# Designing a minibinder for a fungal HPt domain-containing protein

A methionine closes one helix of the target, just ahead of an acidic loop, and offers a binder a flexible, nonpolar surface beside negative charge. The target is an HPt domain-containing protein from leotiomyceta, and the design is a 72-residue minibinder. All structures and binding outcomes described here are computed, and none is measured.

Target sequence: MPEPTRHEAEDRQQSEDGSIGLPDLGDSIDVTTFEQILEMDDEEEGHAFSRSIVFSFFEQAEQTFTKMDDALNERDLPELSSLGHFLKGSSATLGLTKVRDSCEKIQHFGQKKDEAGTTDEPDEAKCLAQIKETLAAVKEEYAEVEKVLKKFYEP

Starting binder: QSSEIYRLARRFIVNGDEDALEELLRLFNDFDPEFGEDFLREIRESAGSGNVIIARASIATEFIEEYRRANQ

Predicted complex (target, then binder):
């Protein structure tokens, strides 16, 4: 009997489809979306332009995470929703799909909605607990994106 | 021409270069006045964005892609 472990290995490996000769940025970055930024790079300057956009995002994401930590300490759901919405938009532009989706969850919980944003969740303590859990997850998703993109741009 | 539009876009996105923005607007208006009006409207609506550079990149990339597709 062949070994049954192939399904577990494949379940842990996710790749985005739709690459047209683009770099492999793993499963945390939508290459088709990110390539739109890369297309604007000047051939003679390499990736200087797209690098500046990405590193601007890194700075703002880290500042946003600090503000989210502060807002959690203040139990400020409206501010958490606003911060989630802000980082969701920036992440979407760069194709950072996991970060985008986690930020959207934070946005919804900050609005006192469920994860999908379709049903009310009036229990503010539950919303704050979900945001705390989701914030920890998005920081990990962000760290993976940062590692991949810094390797791509090789400082 | 493709190289020129991207050069203008980079200056506008990173530095907010108003001369580059005016040249992009001229190109888009010559293509279709409504297209140029839409571009300007989206740029103005993004002024309150927390990250203006990324907002500019999103808008400019979308409009440049549409412009190039239509001018094949």
């Amino acid at each position: 009997m062949p070994e049954p472990t192939r399904h577990e290995a494949e379940d842990r490996q996710q790749s985005e489809d739709g690459s047209i000769g683009l770099p492999d940025l793993g499963d945390s970055i939508d290459v088709t979306t990110f390539e739109q930024i890369l297309e604007m790079d000047d051939e003679e300057e390499g990736h200087a332009f797209s690098r500046s956009i990405v590193f601007s995002f890194f700075e703002q994401a880290e500042q946003t995470f600090t503000k989210m930590d502060d807002a959690l300490n203040e139990r400020d759901l409206p501010e958490l929703s606003s911060l989630g919405h802000f980082l969701k938009g920036s992440s979407a532009t760069l194709g950072l799909t996991k970060v985008r989706d986690s930020c959207e969850k934070i946005q919804h919980f900050g609005q006192k909605k469920d994860e999908a944003g379709t049903t009310d969740e009036p229990d503010e303590a539950k919303c704050l607990a979900q945001i705390k859990e989701t914030l920890a997850a998005v920081k990990e998703e962000y760290a993976e994106v940062e590692k991949v993109l810094k390797k791509f741009y090789e400082p | 021409q493709s190289s020129e539009i991207y050069r203008l876009a980079r200056r506008f996105i990173v530095n907010g270069d108003e001369d580059a923005l005016e040249e992009l607007l001229r190109l888009f208006n010559d293509f279709d006045p409504e297209f140029g009006e839409d571009f300007l409207r989206e740029i103005r609506e993004s002024a309150g964005s927390g990250n203006v550079i990324i907002a500019r990149a999103s808008i400019a990339t979308e409009f440049i892609e549409e412009y190039r597709r239509a001018n094949q």

Initially, the binder's first helix (Y6, R10, I13, V14) lies against the target's methionine, M40, and nearby E39, D42 and F49. A binder loop presents N51 to target Q60 and F86, while the fourth helix (I54, S58, T61) meets target F57, S90, T93 and Q36. Each trial makes substitutions in the current lead and is compared with it.

## Trial 1: A9K and N51T

Binder A9 grazes target M40, and loop residue N51 hydrogen-bonds to target Q60 and rests against F86. Replacing both is predicted to destabilize the complex severely, with no reliable binding mode. Threonine may be too short to reach Q60, or lysine may sit poorly beside nonpolar M40.

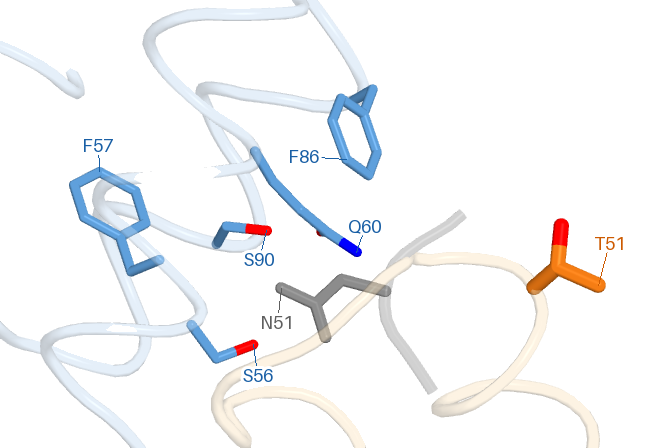
N51T, laid onto the earlier pose near target Q60 and F86, with the old side chain gray, the new orange and target residues blue. In every panel, a dashed line is a polar contact in that particular model; the text follows the consensus of the predictions, so the two can differ.

## Trial 2: Y6F and R10E

Binder Y6 touches target E39 and M40. R10 forms a salt bridge with target D42, hydrogen-bonds to the M40 backbone and leans on F49. A large destabilization is predicted, and the binder's placement becomes uncertain. Charge reversal is a plausible cause, since glutamate would repel D42 and cannot donate the hydrogen bond.

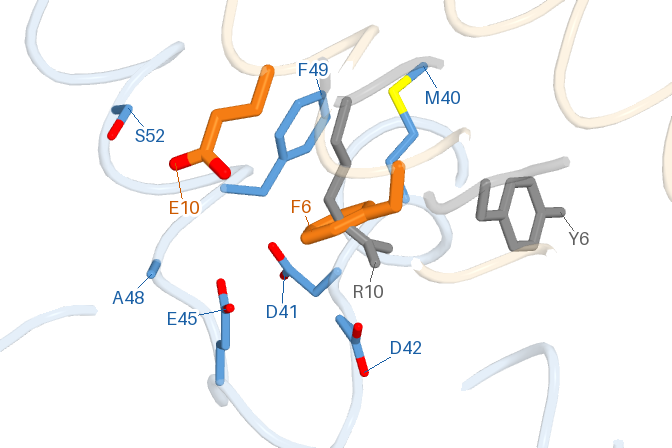
R10E and Y6F with target M40, D41, D42 and F49.

## Trial 3: A9W, R10F and E65Y

Binder A9 and R10 face target M40, with R10 also paired to D42, while E65 in the fourth helix brushes target Q36. The aromatic replacements are predicted to destabilize the complex greatly. The binder docks differently, with F10 against target Q36, I37, M40 and T93, and neither W9 nor Y65 in lasting contact. Nonpolar contact apparently fails to replace arginine's polar bonds.

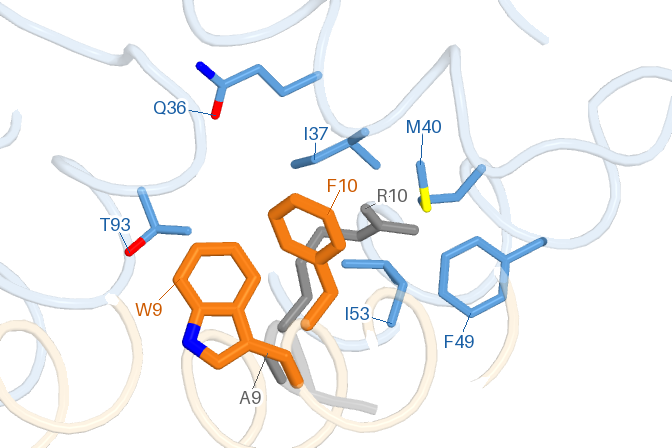
R10F and A9W, with the old binder laid onto the new pose, near target I37, M40 and T93.

## Trial 4: A9T, R10Q, N51L and S58P

Binder A9 borders target M40, R10 and N51 bond to target D42 and Q60 respectively, and S58 touches target T93. This combination is predicted to be strongly destabilizing, and yields no trustworthy pose. Glutamine lacks the charge, leucine lacks the amide and proline tends to break helices, so several explanations compete.

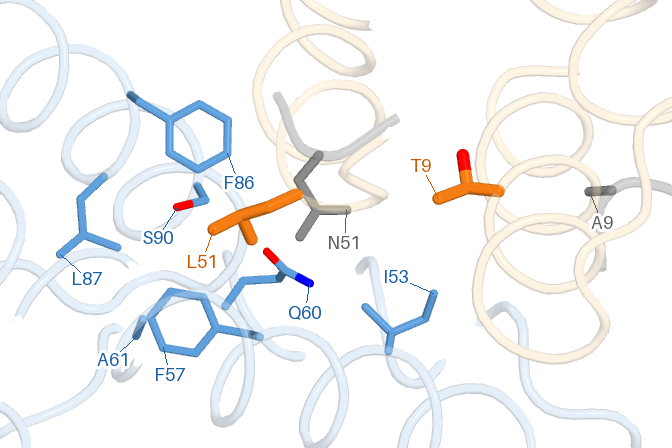
N51L and A9T with target F57, Q60 and F86.

## Trial 5: I54V, S58G and E65Q

In the binder's fourth helix, I54 sits against target F57, S90 and T93, S58 against T93, and E65 lightly against Q36. Predicted stability is essentially unchanged, so the starting design remains the current lead. V54 keeps the same partners, G58 only skims T93 and Q65 meets Q36 more fully, while binder N51 loses its hydrogen bond to Q60. Small gains and losses may cancel.

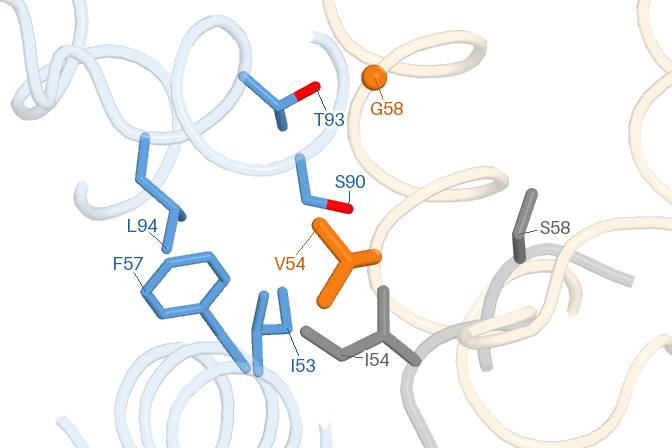
I54V and S58G with target F57, S90 and T93.

## Trial 6: A9I, R10H, I54T and S58A

Binder A9 and R10 adjoin target M40, with R10 reaching D42, while I54 covers target F57 and S58 meets T93. The prediction is a sharply destabilized complex with no dependable arrangement. Histidine is shorter than arginine and mostly uncharged, and threonine brings a hydroxyl toward an aromatic ring, so both ends of the interface may suffer.

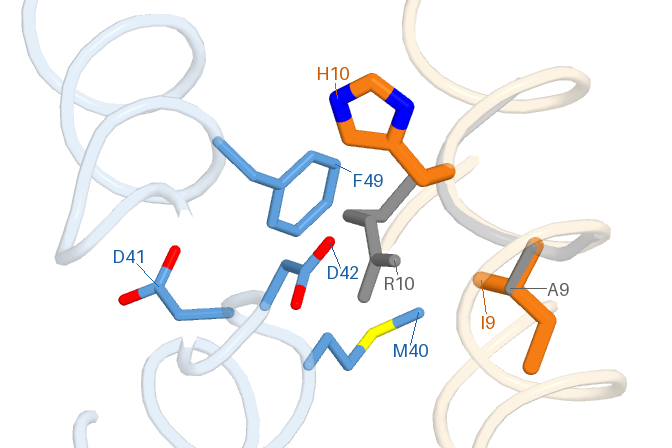
R10H and A9I, laid onto the earlier pose, near target M40, D42 and F49.

## Trial 7: I13L and I54Q

Binder I13 contacts target M40 and F49, and I54 contacts target F57, S90 and T93. Exchanging these isoleucines is predicted to destabilize the complex heavily, leaving the pose unresolved. Glutamine probably suits the F57 surface poorly, although leucine's different branching could also disturb the fit.

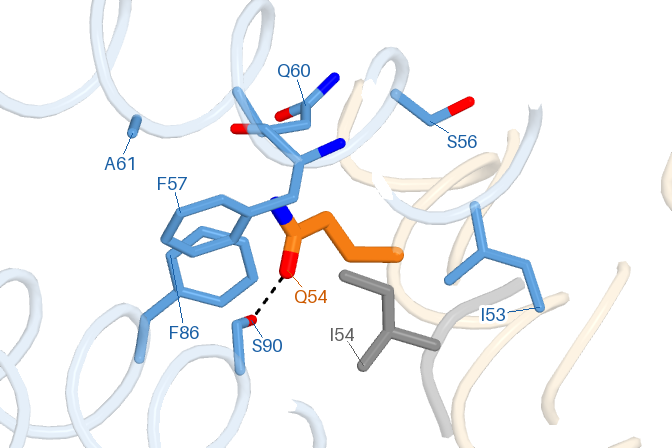
I54Q with target F57, F86 and S90.

## Trial 8: Q1S and S58G

Binder Q1, at the chain's tip, makes no persistent target contact, whereas S58 lies against target T93. The pair is predicted to stabilize the complex, and this variant becomes the current lead. S1 remains uninvolved and G58 just grazes T93. Removing the side chain may let the helix settle closer, but the neutral result of trial 5, which includes S58G, leaves the credit uncertain.

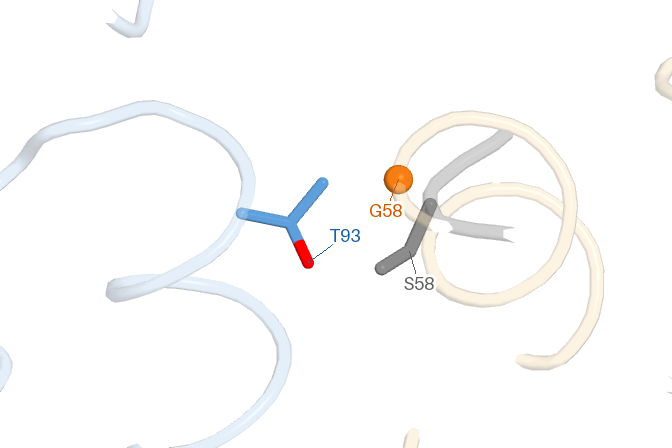
S58G beside target T93.

## Trial 9: F12L, I54V and T61R

Binder F12 has no stable target partner, I54 meets target F57, S90 and T93, and T61 now touches target Q36 and M40. Together these substitutions are predicted to destabilize the complex. L12 stays out of contact, V54 retains its partners, and R61 hydrogen-bonds to Q36 but leaves M40. Lost nonpolar contact, or altered packing within the binder, may outweigh the new bond.

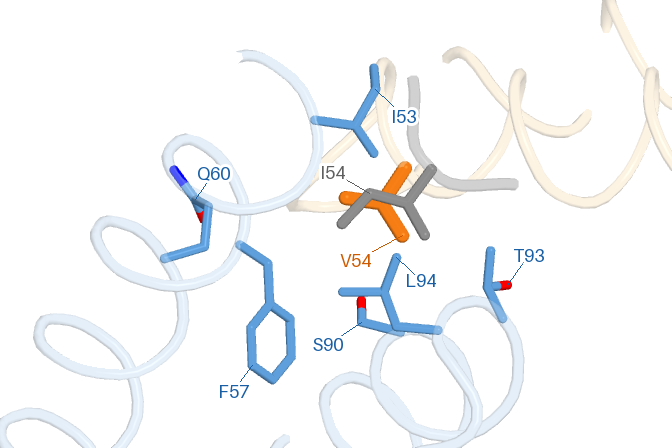
I54V with target F57, S90, T93 and L94.

## Trial 10: Y6F

Binder Y6 lies along target E39 and M40. Removing its hydroxyl is predicted to destabilize the complex. F6 keeps both neighbours, binder R10 and I64 gain contact with M40, and binder R68 forms a salt bridge with E39. These contacts do not explain the loss.

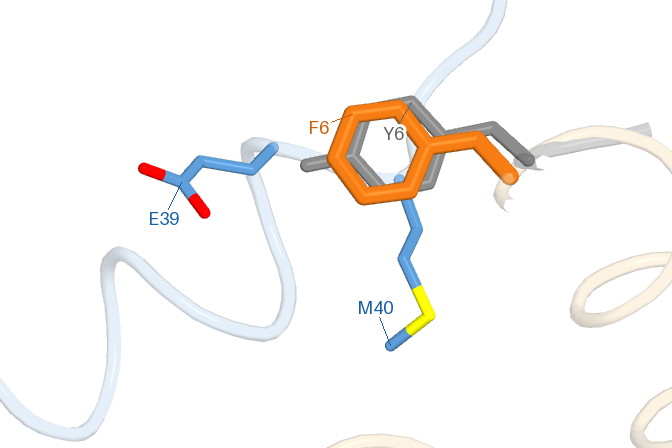
Y6F with target E39 and M40.

## Trial 11: R10M, N51Q and A57Y

Binder R10 bonds to target D42 and the M40 backbone, N51 now hydrogen-bonds to target S56 and touches Q60, and A57 skims target I37. A major destabilization is predicted, with the binder in another pose. M10 lies among target I37, M40, F49, I53 and T93, Q51 brushes H85, and Y57 finds no lasting partner. As in trial 3, losing the arginine may remove the bonds that orient the binder.

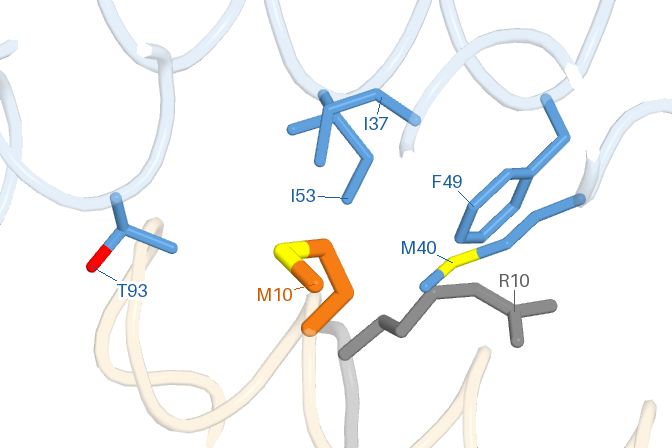
R10M, with the old binder laid onto the new pose, near target I37, M40 and F49.

## Trial 12: G50A and T61S

Binder loop residue G50 lightly touches target F86, and T61 rests on target Q36 and M40. These small substitutions are predicted to destabilize the complex drastically, and no well-defined pose emerges. The loop may need a backbone shape that glycine adopts most easily, and serine gives up a methyl group near M40.

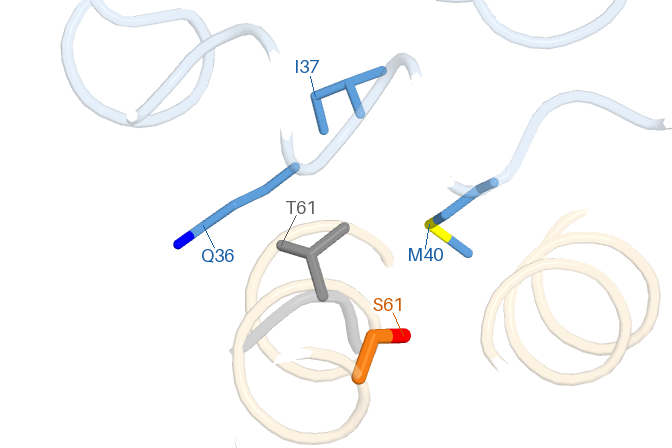
T61S, laid onto the earlier pose, near target Q36, I37 and M40.

## Trial 13: I13N and I64Y

Binder I13 lies against target M40 and F49, while I64, in the fourth helix, is at the edge of M40. The complex is predicted to be far less stable, with no credible docking. Asparagine likely suits this nonpolar patch badly, and tyrosine may crowd it.

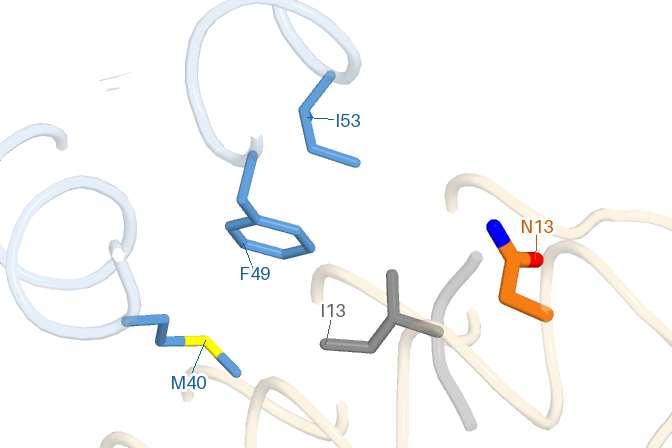
I13N, laid onto the earlier pose, near target M40, F49 and I53.

## Trial 14: I53Q

Binder I53, early in the fourth helix, makes slight contact with the target's own I53. The substitution is predicted to stabilize the complex and joins the current lead. Q53 lightly touches target I53 and S56. An amide may suit this partly polar rim better, though such faint contacts explain little.

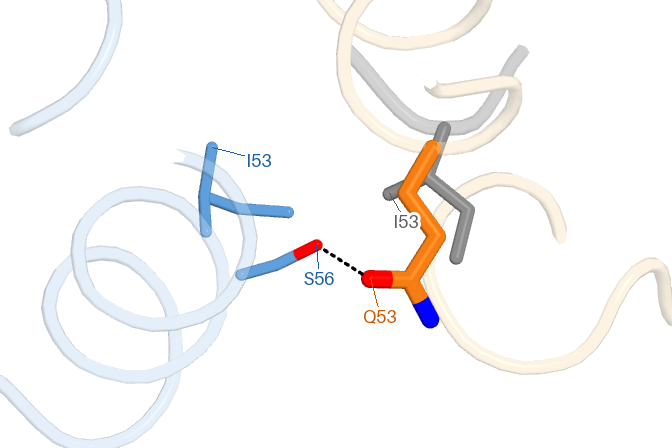
Binder I53Q with target I53 and S56.

## Trial 15: Y6F, V14L, L40R and T61R

Binder Y6 touches target M40, V14 touches F49, and T61 touches Q36 and M40. Binder L40, in the third helix, has no steady partner on the target. The set is predicted to stabilize the complex, and all four substitutions are carried forward.

F6 and L14 keep the same partners, binder R40 stays uninvolved, and binder I13 loses M40. R61 hydrogen-bonds to Q36 and, unlike in trial 9, retains M40. That bond or the larger leucine against F49 may help, but neither is isolated. Y6F is unfavorable alone in trial 10, so its cost here may be offset or absent.

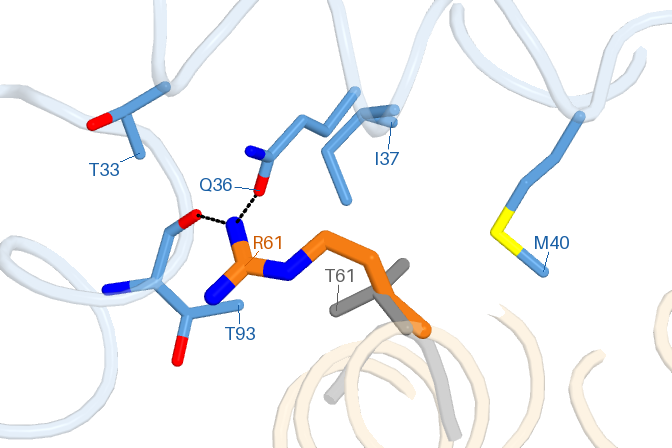
T61R with target Q36, M40 and T93.

## Trial 16: F31A, R44E and E65Q

Binder F31 and R44, in the second and third helices, do not consistently contact the target, and E65 brushes target Q36. These substitutions are predicted to leave stability about level, and none is kept. A31 and E44 stay uninvolved and Q65 still brushes Q36, consistent with a largely undisturbed interface.

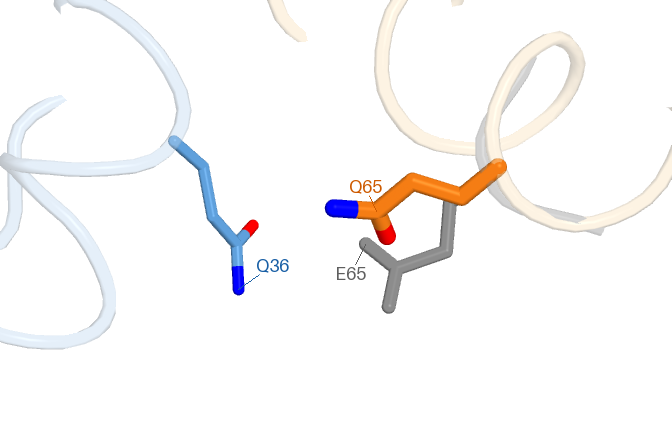
E65Q beside target Q36.

## Trial 17: G36A, E62D and E65Q

Binder G36 (third helix) and E62 (fourth helix) lack sustained target contacts, while E65 skims target Q36. This variant is predicted to stabilize the complex and becomes the current lead. A36 and D62 remain off the interface, Q65 grazes target Q36 and E39, and binder R61 loses its hydrogen bond to Q36. Alanine may firm up its helix, and glutamine removes a charge near acidic E39. However, E65Q brings no net gain in trials 5 and 16, so the cause remains open.

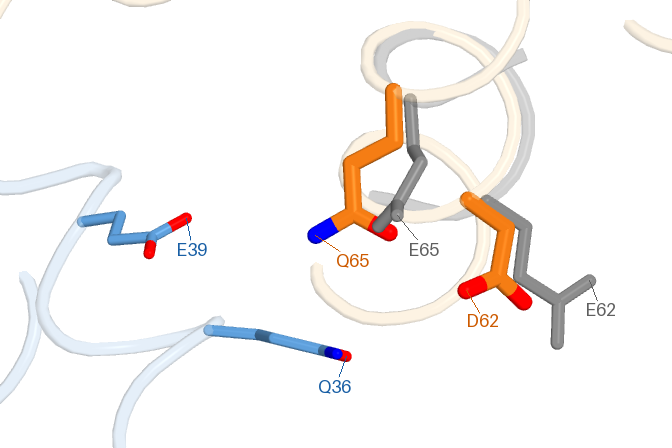
E65Q and E62D with target Q36 and E39.

## Trial 18: A9G, G50R, N51Q and I54T

Binder A9 grazes target M40, and G50 grazes Q60 and F86. N51 hydrogen-bonds to the side chain and backbone of target S56, and I54 nestles against target F57, S90, T93 and L94. The substitutions are predicted to destabilize the complex substantially.

G9 still grazes M40. R50 forms a salt bridge with target E79, hydrogen-bonds to S82 and touches F86, but approaches the like-charged K67. Q51 meets Q60 and F86 without the S56 bonds, and T54 loses F57 and L94. These losses and the repulsion probably outweigh the gains, which include extra contacts from binder F6, I13 and Q53.

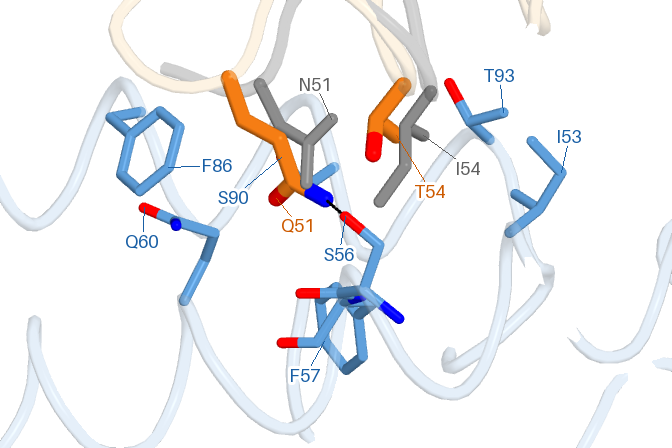
I54T and N51Q with target S56, F57, Q60 and T93.

## What the target asks of a binder

The best design comes from trial 17 and carries Q1S, Y6F, V14L, G36A, L40R, I53Q, S58G, T61R, E62D and E65Q. Its interface is modelled with confidence, and its complex is predicted to be far more stable than the starting one.

Final binder: SSSEIFRLARRFILNGDEDALEELLRLFNDFDPEFAEDFRREIRESAGSGNVQIARAGIARDFIQEYRRANQ

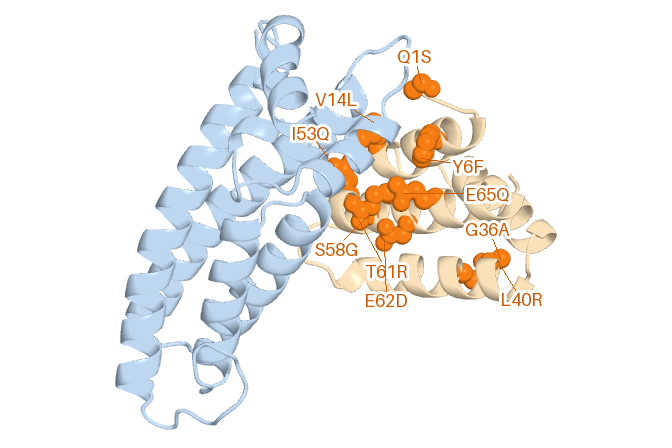
The final complex, with the target pale blue, the binder pale orange and side chains that differ from the start as orange spheres.

The predictions favor arginine at binder position 10, whose length and charge serve target D42, the M40 backbone and F49 together. Around it they favor an aromatic ring at 6 against M40, and aliphatic side chains at 13 and 14 against F49.

Across the site, they favor asparagine at binder 51, hydrogen-bonded to target S56, and isoleucine at 54, against target F57, S90, T93 and L94, with valine a possible but unimproved alternative. Glutamine suits binder 53, and glycine is accommodated at 58. Arginine at 61 finishes against target Q36, with a hydrogen bond to the T93 backbone.

The predictions argue against polar residues at binder 13 or 54, and against replacing A9, R10, G50 or N51. Each of those changes is tested only alongside others, so these warnings are inferences. Extra contacts alone do not ensure a predicted gain, and the favored designs all keep the arginine at the target's acidic loop and nonpolar cover over F49 and F57.